# A nanobody against ribosomal protein bS20

The surface this nanobody covers is made of helices and a short loop. Leucine, valine and methionine side chains form a nonpolar patch, edged by acidic residues on one side and basic ones on the other. It belongs to bS20, a protein of the small ribosomal subunit, here from Chloroflexota.

Target sequence: MPAKKSGRQQVKRAVRTRGDRTETRSAMAKALRSVESGDMAEAETAVHDAMATLDRAVQKGILHKNNVNRRKSRMAAQLNKMKAASA

Starting nanobody: QVQLQESGGGLVQAGGSLRLSCAASGTISSINTMGWYRQAPGKEREFVATITSRGRTKYADSVKGRFTISRDNAKNTVYLQMNSLKPEDTAVYYCAVIQFLSYDDFDFDFYWGQGTQVTVSS

Every structure and outcome here comes from a prediction model, and none is a laboratory measurement. Residues are numbered sequentially along each chain, without an antibody numbering scheme. Replacements are always in the binder, and each design is built on, and compared with, the best design so far.

## CDR3 and the helical face

The first design has valine in place of Ile98, glycine in place of Phe108 and serine in place of Asp109. Ile98 grazes the target's Val35 and Gly38, Phe108 rests against its Val35 and Gln78, and Asp109 hydrogen-bonds to that glutamine. Predicted affinity decreases. Gly108 makes only backbone hydrogen bonds, to the target's Gln78 and Lys81, while Val98 makes glancing contacts and Ser109 nothing lasting. Losing the aromatic ring is a plausible cause, though the replacements are not separated.

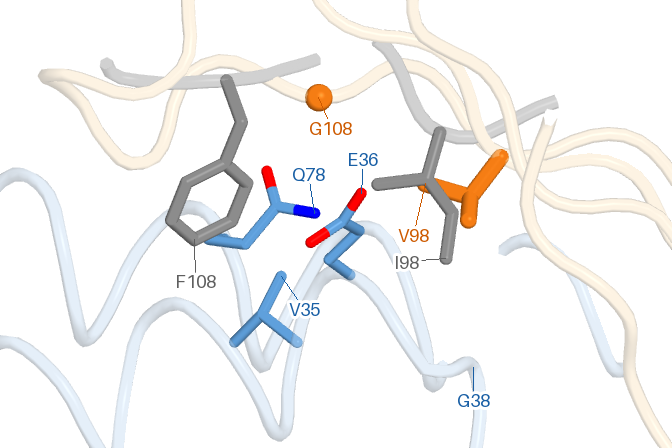
Glycine in place of Phe108 and valine in place of Ile98 near target Val35, Glu36, Gly38 and Gln78, with old side chains gray, new ones orange and target residues blue. Here and below, any dashes link polar atoms that lie close in one sampled model; the text counts only contacts that most of the models share.

## CDR1, CDR2 and the acidic edge

Next come tryptophan in place of Thr33, which hydrogen-bonds to the backbone of the target's Glu36, and arginine in place of Lys58, which forms salt bridges with its Asp39 and Glu42. This design ranks far lower, and the model cannot place it with confidence. Arginine keeps the positive charge, so the bulky tryptophan is the likelier problem, but either could contribute.

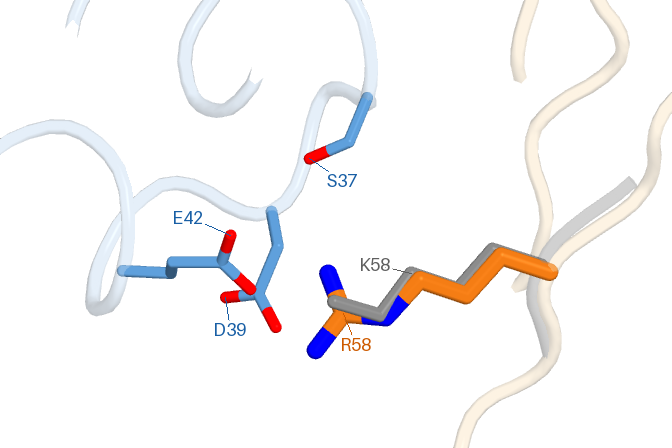
Arginine in place of Lys58, laid onto the earlier pose, beside target Ser37, Asp39 and Glu42.

The binder's Thr50 hydrogen-bonds to the backbone of the target's Ser37, and Thr52 brushes its Glu36. With isoleucine in place of Thr50 and aspartate in place of Thr52, the nanobody is expected to be a much weaker binder. No reliable pose emerges. Isoleucine lacks threonine's hydroxyl, and aspartate brings negative charge to an acidic edge; either might be responsible.

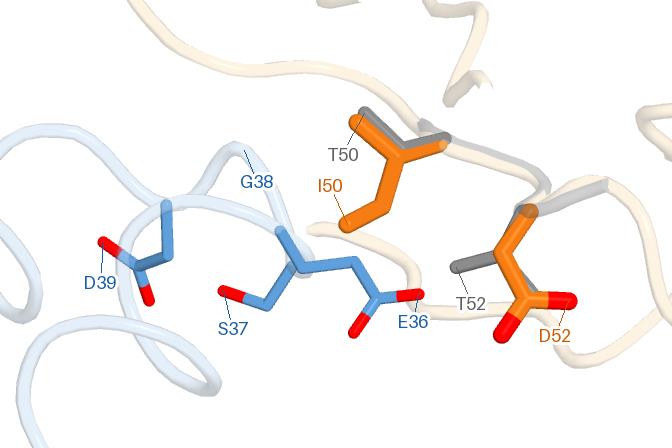
Isoleucine in place of Thr50 and aspartate in place of Thr52, laid onto the earlier pose, near target Glu36 through Asp39.

Another design has arginine in place of Thr52, asparagine in place of Arg54 and isoleucine in place of Tyr103. The first two old residues only skim the target's Glu36, while Tyr103 hydrogen-bonds to it and lies against the target's Leu32. The ranking is essentially unchanged. Arg52 gains a salt bridge to Glu36, Asn54 has no stable contact, and Ile103 keeps only the Leu32 contact. Gains and losses may cancel, and the starting design remains the best so far.

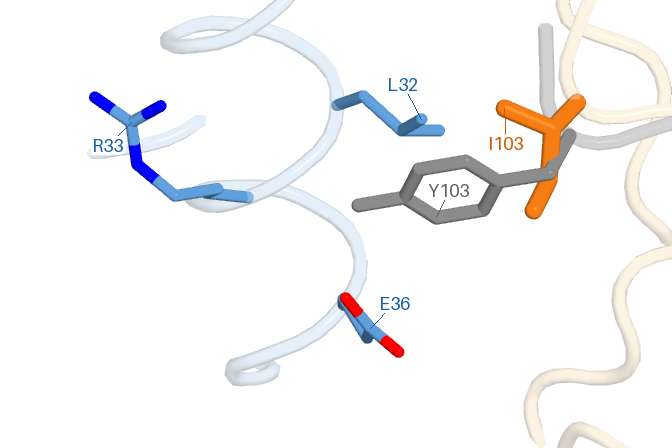
Isoleucine in place of Tyr103, with target Leu32, Arg33 and Glu36.

## The aromatic residues of CDR3

Now consider isoleucine in place of Gln99, tyrosine in place of Phe106 and tryptophan in place of Phe108. Gln99 has no lasting target contact. Phe106 sits among the target's Met28, Ala31, Leu32, Val35, Val47 and Met75, and Phe108 touches its Val35 and Gln78. Predicted affinity increases, and all three replacements are carried forward.

Trp108 spreads over the target's Val35, Val47, Met75, Gln78 and Met82 and makes a backbone hydrogen bond to its Arg74. Tyr106 shifts to the target's Met28 and Ala29, and Ile99 stays clear of the interface. The larger ring at 108 seems to take over part of the nonpolar patch, although no replacement can be credited alone.

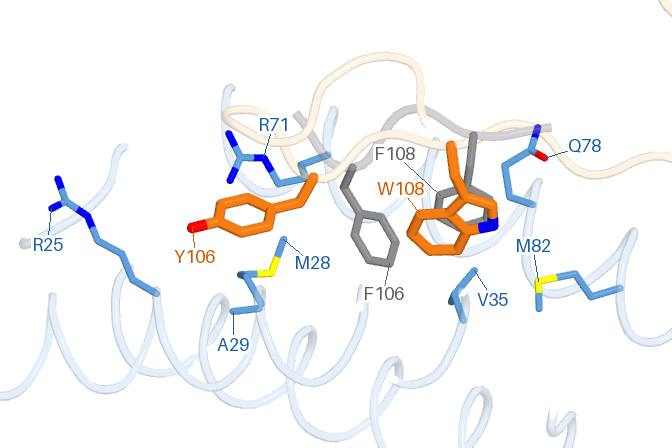
Tyrosine in place of Phe106 and tryptophan in place of Phe108, among target residues including Met28, Ala29, Val35, Gln78 and Met82.

The following design has arginine in place of Tyr106, tyrosine in place of Phe110 and valine in place of Tyr111. Tyr106 touches the target's Met28 and Ala29. Phe110 lies on its Met40 and Met82, with backbone hydrogen bonds to its Gln78 and Lys81, and Tyr111 makes no steady contact. The design ranks much lower. Arg106 touches the target's Leu32, Tyr110 trades Met40 for Ala85, Val111 stays uninvolved, and Trp108 loses Val47 and Met82. More polar side chains probably disturb packing on this nonpolar face.

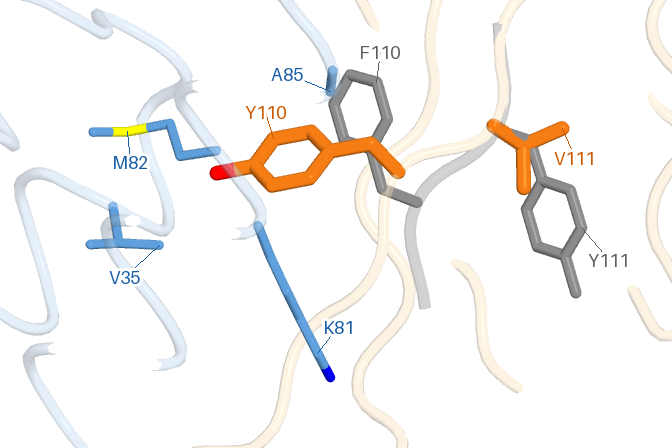
Tyrosine in place of Phe110 and valine in place of Tyr111, with the old binder laid onto the new pose, near target Val35, Lys81, Met82 and Ala85.

## Around the target's Val35 and Glu36

In the best design so far, the binder's Asn32 touches and hydrogen-bonds to the target's Glu36. Histidine in place of Asn32 is expected to give a weaker binder. His32 hardly reaches the glutamate, and the binder's Thr52 loses contact with it too. The ring may fit this spot less well than a compact side chain.

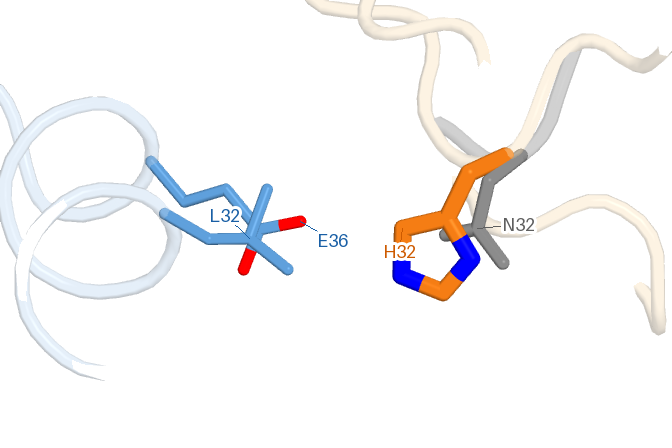
Histidine in place of Asn32, with the old binder laid onto the new pose, beside target Leu32 and Glu36.

Aspartate in place of Trp108 changes the binder residue covering the target's Val35, Val47, Met75, Gln78 and Met82. Predicted affinity falls sharply, and the pose becomes uncertain. As the only replacement, it shows that this position matters to the prediction. A short, charged side chain presumably cannot cover the patch and is costly to bury there.

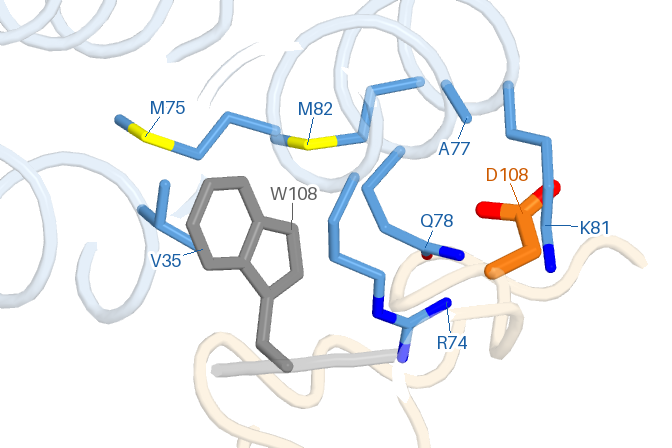
Aspartate in place of Trp108, laid onto the earlier pose, facing target residues including Val35, Met75, Gln78 and Met82.

Histidine in place of Thr33 alters the binder residue that hydrogen-bonds to the backbone of the target's Glu36. This design ranks far lower. His33 still touches and hydrogen-bonds to Glu36, but the binder's Tyr37 and Thr50 lose their bonds to the backbone of the target's Gly38 and Ser37. Its Lys58 also loses the salt bridge to the target's Asp39. A larger side chain at 33, like the earlier tryptophan, may push the binder out of register with this loop.

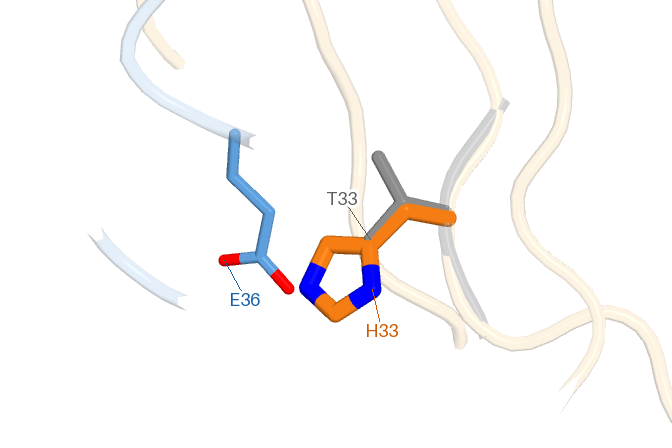
Histidine in place of Thr33, with the old binder laid onto the new pose, next to target Glu36.

The next design has arginine in place of Tyr103, which rests on the target's Leu32, and valine in place of Asp107, which forms a salt bridge with its Arg74. A stronger binder is expected, and both replacements join the best design so far. Arg103 keeps the Leu32 contact and adds a salt bridge to the target's Glu36, while Val107 still leans on Arg74. The binder's Phe100 regains contact with the target's Val35, and Tyr106 gains a backbone hydrogen bond to its Gln78. Arginine plausibly suits a nonpolar spot beside an acid, though its share of the gain is unknown.

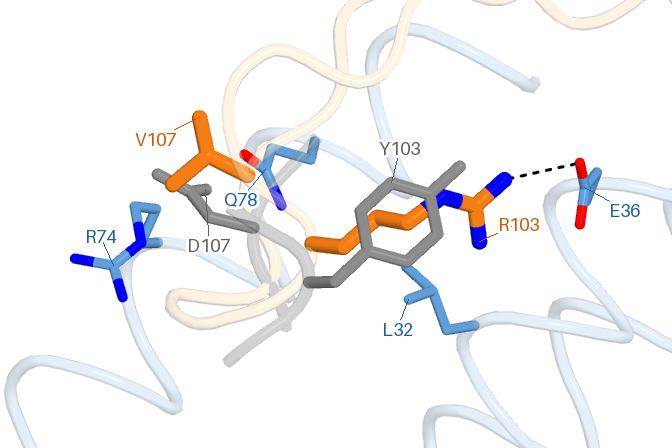
Valine in place of Asp107 and arginine in place of Tyr103, with target Leu32, Glu36, Arg74 and Gln78.

Histidine in place of Thr33 is then combined with tyrosine in place of Phe100 and glycine in place of Trp108. Thr33 bonds to the target's Glu36 backbone, Phe100 covers its Leu32, Val35 and Glu36, and Trp108 covers its Val35, Val47, Gln78 and Met82. Predicted affinity decreases greatly, with no trustworthy pose. His33 is already unfavorable alone and glycine removes the large ring, so little can be inferred about Tyr100.

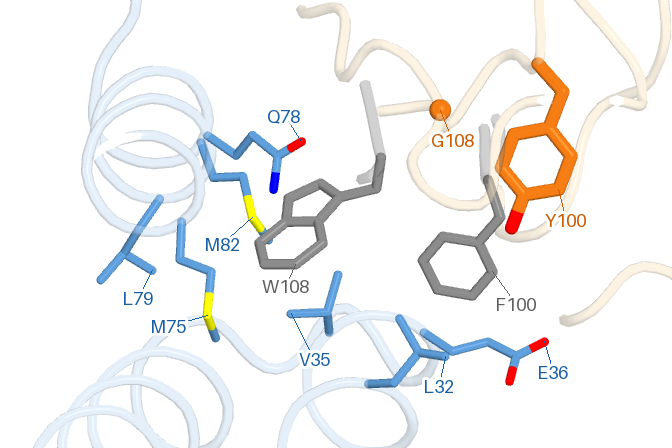
Glycine in place of Trp108 and tyrosine in place of Phe100, laid onto the earlier pose, near target residues including Leu32, Val35, Glu36 and Met82.

By now the binder's Asn32 only grazes the target's Glu36. With aspartate in place of Asn32, the design ranks higher and becomes the best so far. Asp32 sits close to the like-charged Glu36, and Trp108 loses contact with the target's Val47. These contacts do not explain the gain.

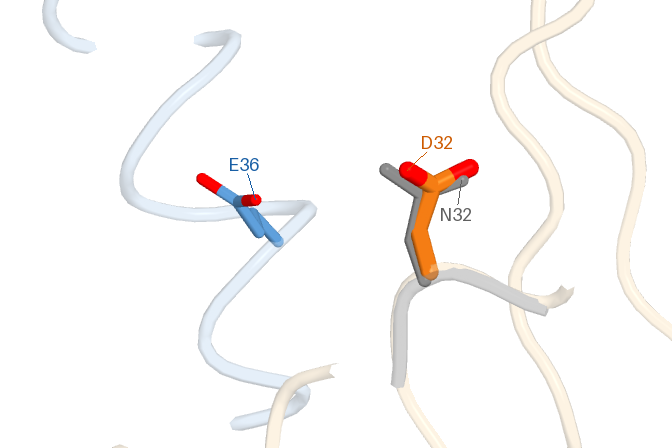
Aspartate in place of Asn32, beside target Glu36.

## The base of CDR3

The binder's Phe110 spans the target's Met40 and Met82. Leucine in place of Phe110 lowers predicted affinity. Leu110 reaches only Met82, although Trp108 recovers the target's Val47. Tyr110 also missed Met40, which suggests that phenylalanine's plain ring is well suited to bridging the methionines.

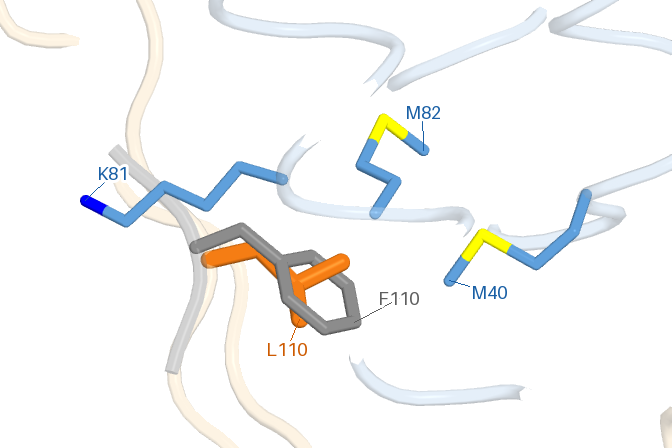
Leucine in place of Phe110, with target Met40, Lys81 and Met82.

Leucine in place of Asp109 changes a binder residue that now forms a salt bridge with the target's Lys81. Predicted affinity stays about level, and the replacement is not kept. Leu109 has no persistent contact, while the binder's Arg45 and Trp108 pick up the target's Ser86 and Met75, respectively. The salt bridge may contribute little, or these contacts may compensate.

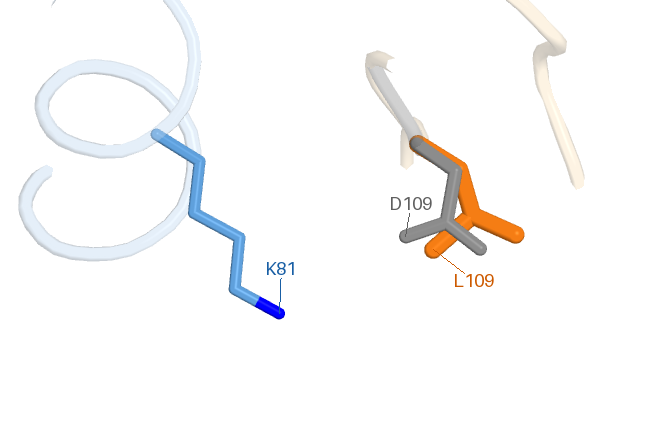
Leucine in place of Asp109, near target Lys81.

## The nonpolar patch and its charged borders

A further design has arginine in place of Thr33, asparagine in place of Ile98 and asparagine in place of Trp108. Thr33 holds the target's Glu36 backbone, Ile98 touches its Val35, and Trp108 lies over its Leu32, Val35, Gln78 and Met82. It is expected to be a far weaker binder, and the model settles on no convincing pose. Bulk at 33 and polar side chains facing Val35 are both plausible causes.

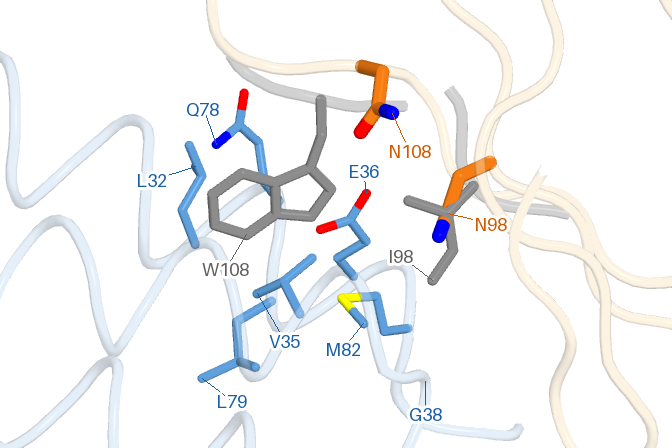
Asparagine in place of both Trp108 and Ile98, laid onto the earlier pose, near target residues including Leu32, Val35, Gln78 and Met82.

Histidine in place of Lys58, glycine in place of Arg103 and lysine in place of Asp109 all affect salt bridges. Lys58 pairs with the target's Asp39 and Glu42, Arg103 with its Glu36, and Asp109 with its Lys81. The design ranks much lower. His58 merely touches the target's Ser37, Gly103 and Lys109 make no steady contact, and Phe110 loses the target's Met40. Since leucine is tolerated at 109, the losses at 58 and 103 are likely causes, though Lys109 might also repel Lys81.

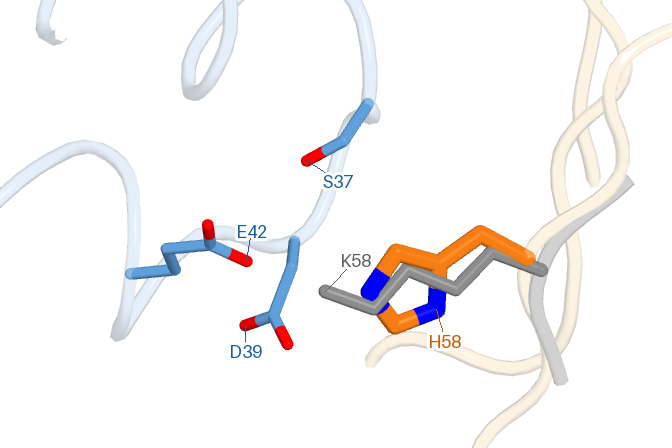
Histidine in place of Lys58, with target Ser37, Asp39 and Glu42.

## What the target wants

The best design overall carries Asp32, Ile99, Arg103, Tyr106, Val107 and Trp108. It ranks far higher than the start, and its interface is predicted with confidence.

Final nanobody: QVQLQESGGGLVQAGGSLRLSCAASGTISSIDTMGWYRQAPGKEREFVATITSRGRTKYADSVKGRFTISRDNAKNTVYLQMNSLKPEDTAVYYCAVIIFLSRDDYVWDFYWGQGTQVTVSS

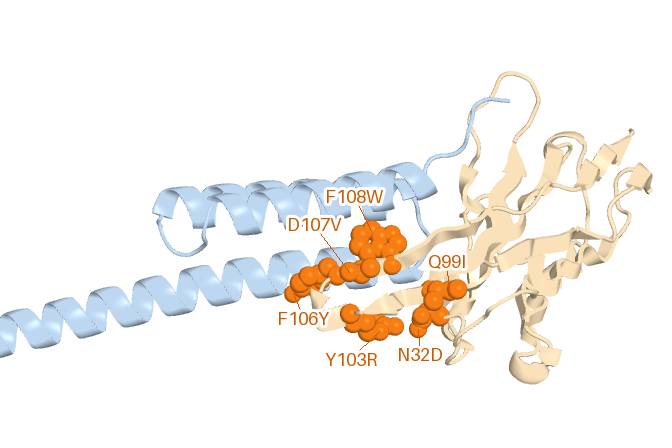
The whole final complex, with the target pale blue, the binder pale orange and side chains that differ from the start as orange spheres.

The predictions favor broad aromatic cover of the nonpolar patch. The binder's Trp108 lies across the target's Leu32, Val35, Gln78 and Met82, and Phe110 spans its Met40 and Met82. Ile98, Phe100 and Tyr106 extend this cover, though none is tested alone.

Along the acidic edge, they favor small hydrogen-bonding residues, the binder's Thr33 and Thr50, against the target's backbone. Positive side chains complete that edge, with Lys58 reaching the target's Asp39 and Glu42 and Arg103 its Glu36. Aspartate is preferred at binder position 32 for reasons that remain unclear, while salt bridges from 107 and 109 to the basic edge appear dispensable.

The changes to avoid, by these predictions, are a small or polar residue at binder position 108, a bulky one at 33, histidine at 32, leucine at 110, and removing the positive charges at 58 and 103 together.